The target was a WG repeat-containing protein from Bacteroidota: MKSTYLFTTFIIIGMLSLGCEYTKKHDYLLRTVKGDFNEIGAENGYVNSSGEMVIDYGKYYHCVTDTFRNFAIVYTKSGKIVGIDRGEHELYEVFVYDNGPDPLSDGLFRIVKDGKIGYADRNGSIVIEPIYQCAFPFKEGIAKVSKDCNQLQDGEHYQWESKQWIFINKKGKEITTAN

The starting design was a 74-residue minibinder: MELDIDSLKSPEDKEAFRLFIKLMRVGEKLNALGPDGSDPALEKERDELKKELRKRKEKGIFPEFWDYFTDGRP

Backbone model:
Amino acid sequence: MKSTYLFTTFIIIGMLSLGCEYTKKHDYLLRTVKGDFNEIGAENGYVNSSGEMVIDYGKYYHCVTDTFRNFAIVYTKSGKIVGIDRGEHELYEVFVYDNGPDPLSDGLFRIVKDGKIGYADRNGSIVIEPIYQCAFPFKEGIAKVSKDCNQLQDGEHYQWESKQWIFINKKGKEITTAN
Amino acid sequence: MELDIDSLKSPEDKEAFRLFIKLMRVGEKLNALGPDGSDPALEKERDELKKELRKRKEKGIFPEFWDYFTDGRP
């Protein structure tokens, strides 16, 4: 009876200790914020499982990604929206859609590198290399793209114009369609 | 190019930059709703911020970041 209770007590204590280590031991970073995240002046950073700062407050103007595993979207101090890896290498710019980061559309979002548009998945992996001058969001597995287009001001909006539109699938392969 | 708020000297340039960053955050929230999502309060805030930023653009305040300001969605 006492031996069984002592064994159970040690197991419970050990399991709680292990559980605390497991729940606090993780390979991802968590966004931490000074002030109100939704207000101007809030400073953002990333901490590890021990609560240690890995990316200090103010390194980036704004941290979009709350749980930074291998990929995060951040606003640089230059005003760009970029994807970064855990080494803080800038992978690409995120396409700016109506003053915000391009949303996922059909599981992909638009990226920009060297002035060209491509597509990445929700994990930040490039699925379609940035080779297009103009590229619309994916819808129902299809996107309209062009390697040769112009941006035209249309009143308070802008439009893309091209004589060389093509359609691609989510693997970046040109689709033979009736346009 | 460095669009660092701490390096801006003019109060007008600092305020334009603050409004622009607020617009980008509002845009982030709207975009997170998805292509068919709507939030009238956020849409009103976006439109008011755009209007205020257009006034500053017309006055030539801090022109270096206007390349990041967008009035359209292709």
């Amino acid at each position: 009876m006492k031996s069984t209770y002592l064994f159970t007590t040690f197991i419970i204590i050990g399991m709680l200790s292990l559980g605390c280590e497991y729940t606090k031991k993780h390979d991802y970073l968590l966004r931490t914020v000074k002030g109100d995240f939704n207000e101007i002046g809030a400073e953002n950073g990333y901490v590890n499982s021990s609560g240690e700062m890995v990316i200090d407050y103010g390194k980036y103007y704004h941290c979009v990604t709350d749980t930074f595993r291998n990929f995060a979207i951040v606003y640089t101090k230059s005003g760009k929206i970029v994807g970064i890896d855990r080494g803080e290498h800038e992978l690409y710019e995120v396409f700016v859609y109506d003053n915000g980061p391009d949303p996922l559309s059909d599981g992909l979002f638009r990226i920009v590198k060297d002035g060209k548009i491509g597509y990445a998945d929700r994990n930040g992996s490039i699925v379609i290399e940035p080779i297009y001058q103009c590229a619309f969001p994916f819808k129902e597995g299809i996107a309209k793209v062009s390697k040769d287009c112009n941006q035209l001001q249309d009143g308070e909006h802008y439009q893309w114009e091209s004589k060389q539109w093509i359609f691609i699938n989510k693997k970046g392969k040109e689709i033979t369609t009736a346009n | 190019m460095e669009l660092d708020i701490d390096s801006l000297k003019s109060p007008e340039d600092k305020e334009a930059f603050r409004l622009f960053i607020k617009l980008m955050r509002v845009g982030e929230k709207l975009n997170a709703l998805g292509p068919d999502g709507s939030d009238p309060a956020l849409e009103k805030e976006r439109d008011e911020l755009k209007k205020e930023l257009r006034k500053r653009k017309e006055k030539g305040i801090f022109p270096e970041f206007w390349d990041y300001f967008t009035d359209g969605r292709p």

The binder's first helix lay across target strand residues Y61, H62, Y75 and I81 and reached a loop running from Y97 to P103. Its second helix and tail faced the target's acidic D98 and E156, with the tail ending against Y158 and W160. Every structure and binding effect described here was predicted by computation, and none was measured.

## Step 1: Positions 23 and 72

The first edits were L to F at position 23 and G to D at position 72. L23 had rested on target N99, while G72 had grazed target D98 and E156 through Y158. Following these edits, the binder was predicted to bind far more weakly, and both were dropped. No reliable bound arrangement emerged. Aspartate may have been repelled by its acidic neighbours, or phenylalanine may have been too bulky.

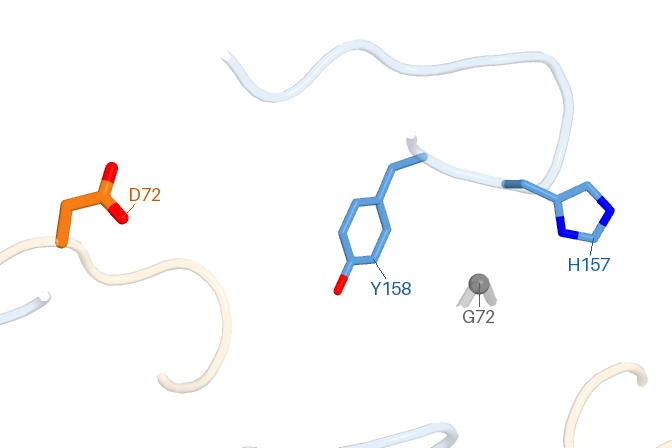
G to D at position 72, overlaid on the earlier pose, with the old residue gray, the new one orange, and target H157 and Y158 blue. Dashes in these pictures mark polar contacts in a single prediction; the discussion ignores those that don't recur across predictions.

## Step 2: Positions 22 and 31

Next came K to L at position 22 and N to M at position 31. K22 had touched target I40, and N31 had hydrogen-bonded to the target backbone at Y97 and P101. What we saw was much looser predicted binding, so the starting design stayed. The variant could not be placed with confidence. Methionine cannot replace asparagine's hydrogen bonds, a plausible cause, though the leucine may share the blame.

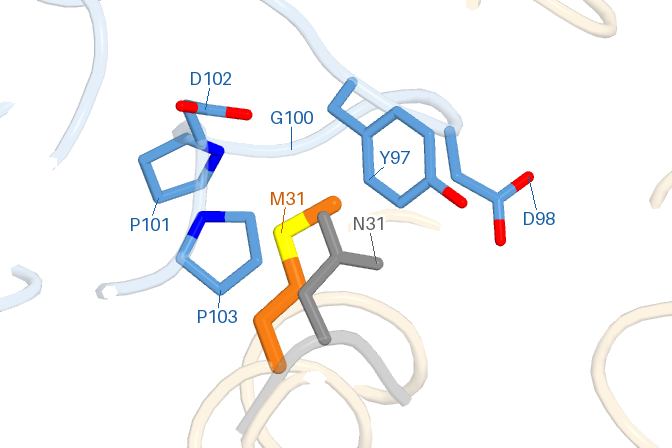
N to M at position 31, beside target Y97, P101 and P103.

## Step 3: Positions 28 and 72

This step paired E to Q at position 28 with G to S at position 72. E28 had hydrogen-bonded to target H62 and lain against V64 and P101, while G72 had made only glancing contact. The binder was expected to hold about as tightly as before, and neither edit was kept. Q28 preserved glutamate's contacts and S72 met target H157, so the interface probably changed too little to matter.

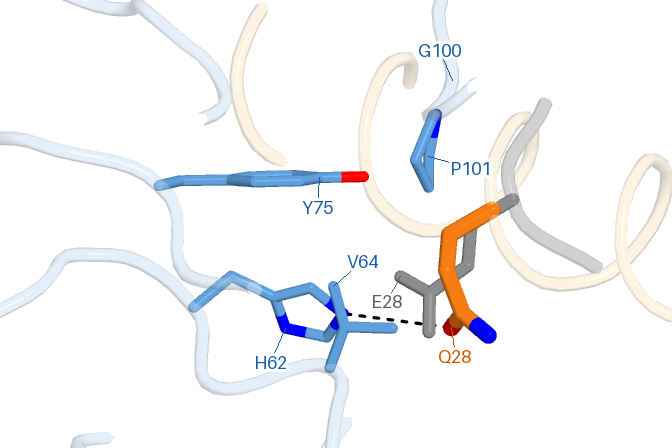
E to Q at position 28, among target H62, V64, Y75 and P101.

## Step 4: Positions 50 and 73

The edits were K to E at position 50 and R to K at position 73. K50 had formed a salt bridge with target D98, and R73 had leaned on target Y97 and D98. The modelled binder bound more weakly, and the pair was discarded. E50 hydrogen-bonded to target N99 but put a negative charge beside D98, while K73 only skimmed the surface. Turning attraction into repulsion was the likely cost.

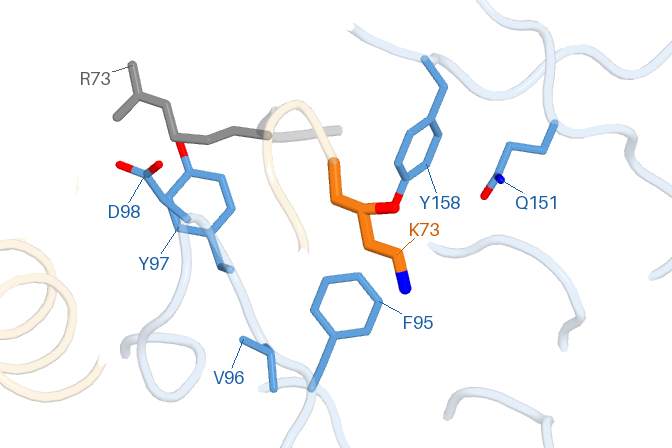
R to K at position 73, near target F95, Y97, D98 and Y158.

## Step 5: Positions 22 and 71

K to M at position 22 came with D to N at position 71. K22 had touched target I40, and D71 had sat near the like charge of target E156. The prediction showed looser binding, leaving the starting design in place. M22 still reached I40 and N71 removed the repulsion, but binder T70 lost its backbone hydrogen bond to target N99. That loss, or the missing lysine charge, may have outweighed the relief.

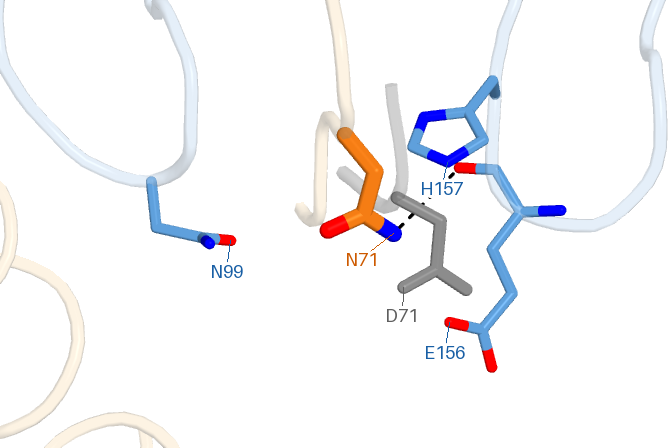
D to N at position 71, near target N99, E156 and H157.

## Step 6: Positions 24 and 72

This step combined M to R at position 24 with G to S at position 72. M24 had lain against target Y75 and I81, and G72 had hovered by target D98 and Y158. Following these edits, the binder was predicted to bind more tightly, and it became the best design so far.

R24 kept methionine's packing, added target V96, and hydrogen-bonded to the target backbone at G79 and N99. Arginine seems suited to this spot because its long stem can pack while its tip donates hydrogen bonds. S72 bonded to target D98 and, backbone to backbone, to Y158. Serine had brought no gain in step 3, which hints at arginine without isolating it.

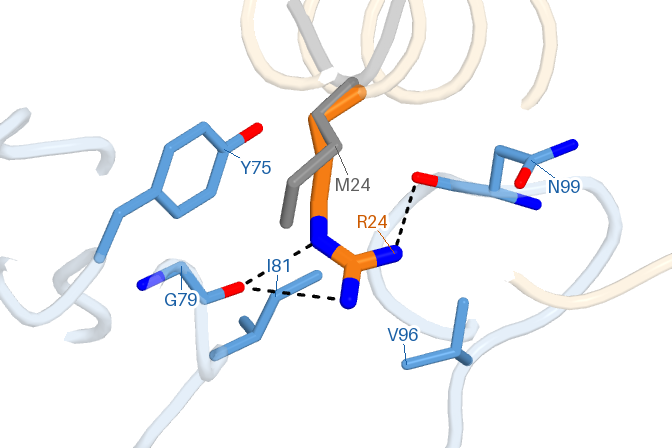
M to R at position 24, among target Y75, G79, I81, V96 and N99.

## Step 7: Positions 27 and 72

Next were G to S at position 27 and S to I at position 72. G27 had brushed target D98 and G100, and S72 had bonded to target D98 and Y158. The binder was computed to bind about as strongly as before, so neither edit was adopted. S27 bonded to the backbone of D98, while I72 traded its side-chain bond for packing on target D98 and H157. Gains and losses may have cancelled.

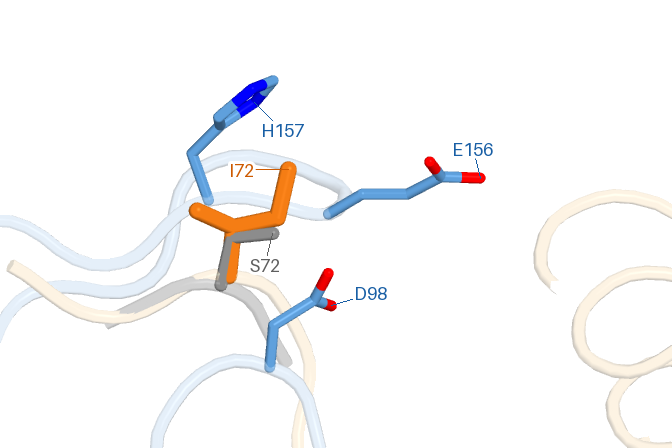
S to I at position 72, beside target D98, E156 and H157.

## Step 8: Positions 28 and 68

The edits were E to I at position 28 and Y to I at position 68. E28 now hydrogen-bonded to target Y75, and Y68 rested on target K80. What we saw was looser predicted binding, and both edits were dropped. I28 sat against target H62, V64 and P101 without the bond to Y75, and I68 hardly reached the target. Either loss could explain the result.

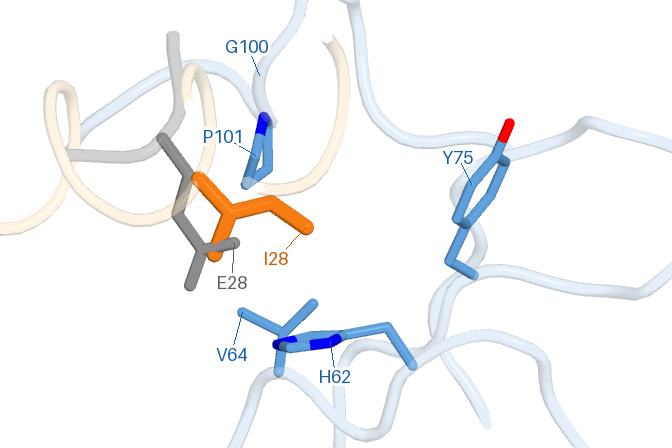
E to I at position 28, among target H62, V64, Y75 and P101.

## Step 9: Positions 3 and 28

L to I at position 3 accompanied E to Q at position 28. L3 had grazed target K77 and S78, while E28 had contacted target V64, Y75 and P101. This binder was expected to bind less tightly and was set aside. Both new residues kept their predecessors' contacts, including the bond to Y75, so those explain little. Glutamate's charge may have mattered more than in step 3, now that R24 sat a helical turn away.

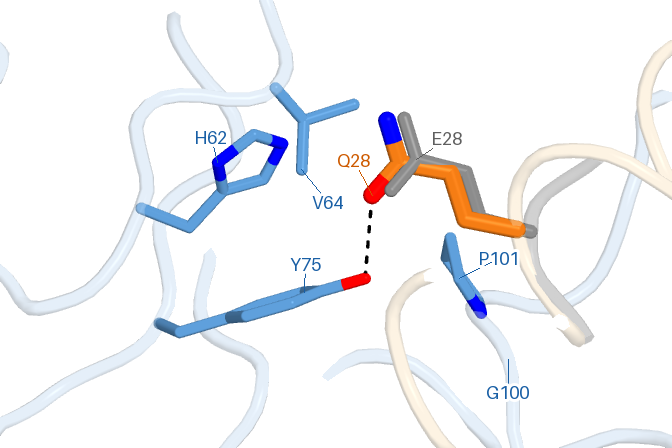
E to Q at position 28, with target H62, V64, Y75 and P101.

## Step 10: Position 4

The lone edit was D to T at position 4, where aspartate had touched target K77. Following it, the modelled binder bound more strongly, and T4 joined R24 and S72 in the best design so far. Threonine lay against both K77 and S78 of the target. Its branched, neutral side chain probably fitted that loop better, even though an acid might seem the natural partner for a lysine.

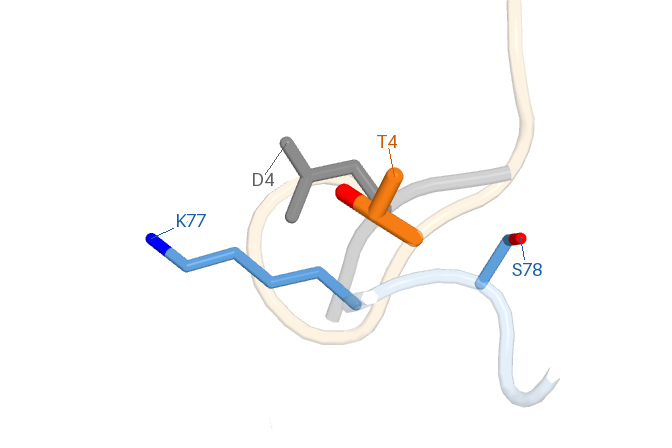
D to T at position 4, beside target K77 and S78.

## Step 11: Positions 27 and 31

This step made G to D at position 27 and N to L at position 31. G27 had sat lightly by target D98 and G100, and N31 had bonded to the target backbone at Y97 and P101. Predicted binding was far looser, and neither edit survived. No trustworthy pose was found. An acid beside D98 and a leucine unable to make asparagine's bonds were both plausible causes, the latter echoing step 2.

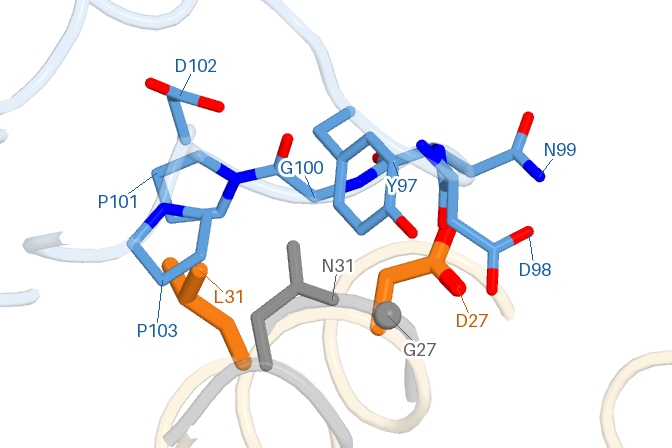
N to L at position 31 and G to D at position 27, overlaid on the earlier pose beside target Y97 through P103.

## Step 12: Positions 20 and 24

The edits were F to S at position 20 and R to M at position 24. F20 had covered target G79, and R24 had bridged the target backbone at G79 and N99. The binder was predicted to bind far less tightly, so both were rejected. S20 made no lasting contact, and M24 only leaned on target H62 and Y75. Losing arginine's bridge likely hurt, though removing the aromatic ring may have too.

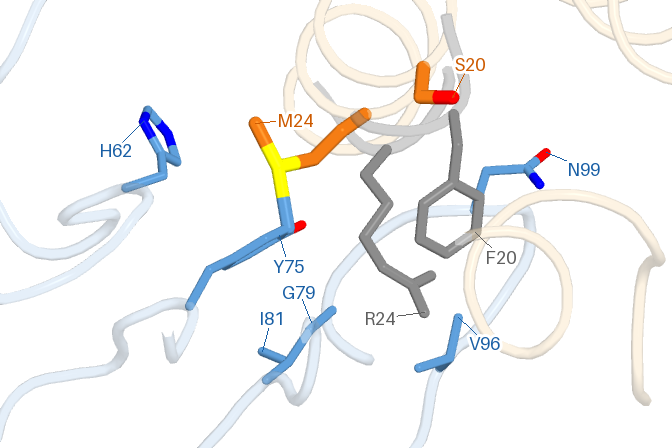
R to M at position 24 and F to S at position 20, near target H62, Y75, G79 and N99.

## Step 13: Positions 5 and 71

I to Q at position 5 came with D to Y at position 71. I5 had touched target Y61 and paired backbones with K77, while D71 had rested on target E156. The modelled binder bound more weakly and was not kept. Y71 reached target E156 and Y158, but Q5 merely brushed Y61. Releasing the binder's N-terminal loop perhaps cost more than the tyrosine added.

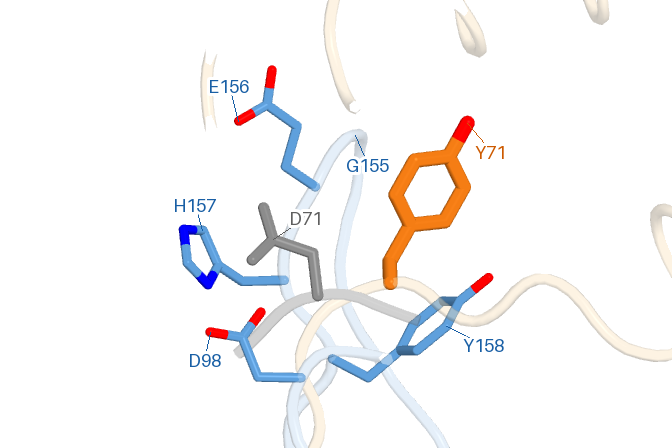
D to Y at position 71, near target D98, E156 and Y158.

## Step 14: Position 28

Here E to L at position 28 was tested alone. Glutamate had lain on target V64 and P101 and bonded to Y75. What we saw was looser computed binding, so E28 stayed. Leucine touched the same residues without the hydrogen bond, and binder T4 and I5 lost contacts. Together with the isoleucine and glutamine variants, this suggests that the carboxylate offered something beyond packing.

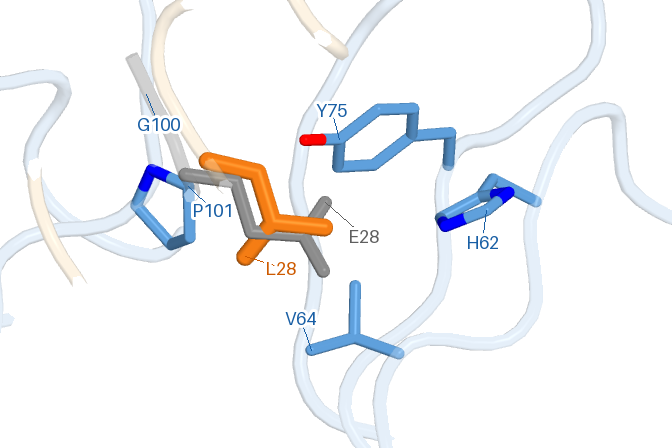
E to L at position 28, among target H62, V64, Y75 and P101.

## Step 15: Position 73

The edit was R to P at position 73, where arginine had leaned on target F95 and Y158. The binder was expected to bind about as tightly as the best design so far, which was retained. Proline met target F95 and W160, apparently exchanging one aromatic partner for an equally useful one.

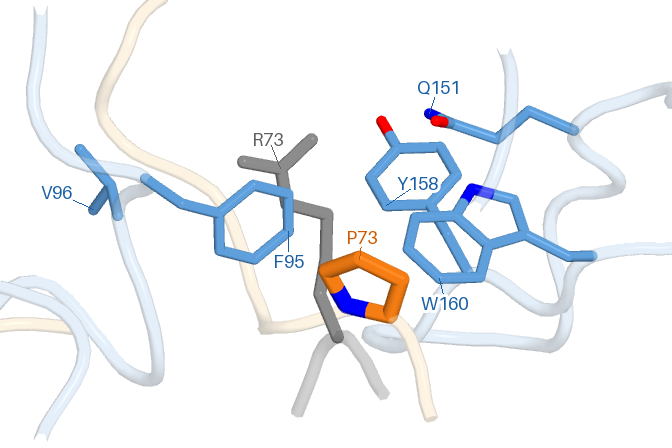
R to P at position 73, near target F95, Y158 and W160.

## Step 16: Position 69

Next was F to N at position 69, whose ring had touched target E156. Following this edit, the modelled binder bound about as strongly as before, and F69 remained. Asparagine found no consistent partner, suggesting that the ring's contact with an acidic side chain had been worth little.

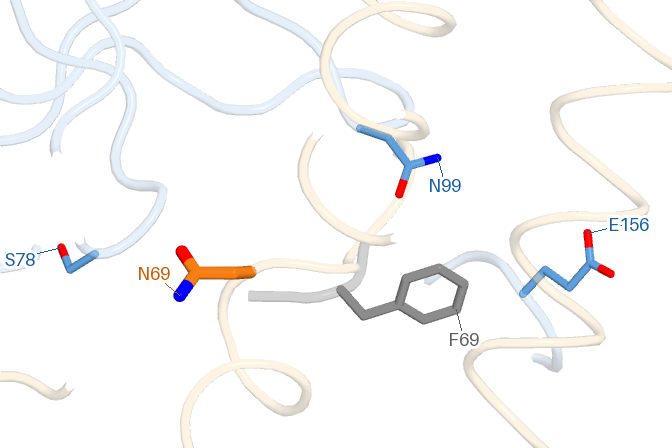
F to N at position 69, with target S78, N99 and E156.

## Step 17: Positions 17 and 21

This step paired F to Y at position 17 with I to V at position 21. Both old residues had touched target Y61, and F17 also lay along target K77 through G79. The prediction showed looser binding, and the pair was dropped. Both still met Y61, but Y17 traded its loop packing for a bond to the K77 backbone, which binder I5 released. The new hydroxyl may have displaced I5, or valine may have filled too little space.

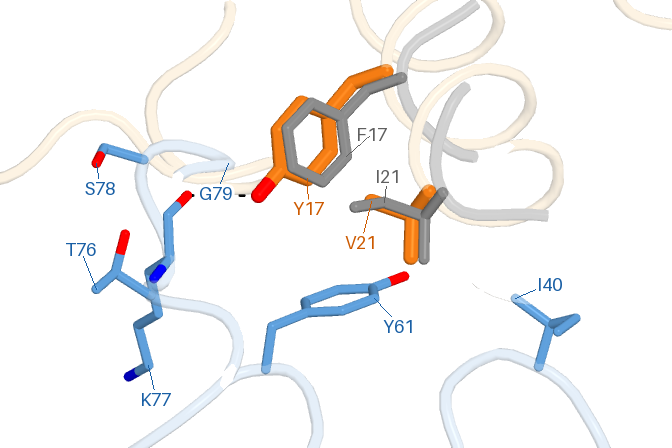
F to Y at position 17 and I to V at position 21, near target Y61 and K77 through G79.

## Step 18: Positions 21 and 68

The edits were I to M at position 21 and Y to D at position 68. I21 had rested on target Y61, and Y68 by now only grazed target K80. The binder was predicted to bind more tightly, and both edits were kept. M21 reached target G79 as well as Y61, while D68 just skimmed target N99. Methionine's longer, flexible side chain is a plausible reason, but the edits were not separated.

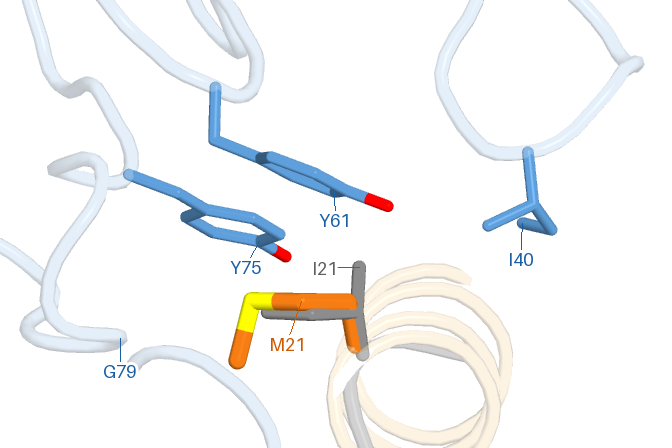
I to M at position 21, among target I40, Y61, Y75 and G79.

## What this target wants

The best design overall came from step 18: MELTIDSLKSPEDKEAFRLFMKLRRVGEKLNALGPDGSDPALEKERDELKKELRKRKEKGIFPEFWDDFTDSRP

It carried T4, M21, R24, D68 and S72, and was predicted to bind far more strongly than the start, with a confidently modelled interface.

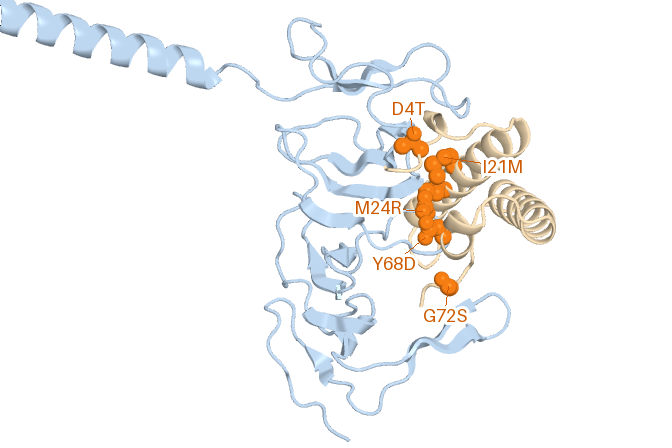
The final complex, with the target pale blue, the binder pale orange, and side chains that differ from the start as orange spheres.

The predictions favored a first helix that combined packing with well-placed hydrogen bonds. That meant hydrophobic F17 and M21 against target Y61 and G79, arginine at position 24 spanning the target backbone from G79 to N99, glutamate at 28 facing target Y75, and asparagine at 31 holding the target backbone at Y97 and P101. At the binder's N-terminus, they favored threonine at 4 and isoleucine at 5 along the target's K77 loop. Of these preferences, only those at 4 and 28 were isolated by single edits.

The binder's other end was more forgiving, accepting asparagine at 69, serine or isoleucine at 72, and proline at 73. The predictions disfavored hydrophobic replacements at 22, 28 and 31, and designs that added an acid near target D98 through position 27, 50 or 72, although each of those acids arrived with a second edit.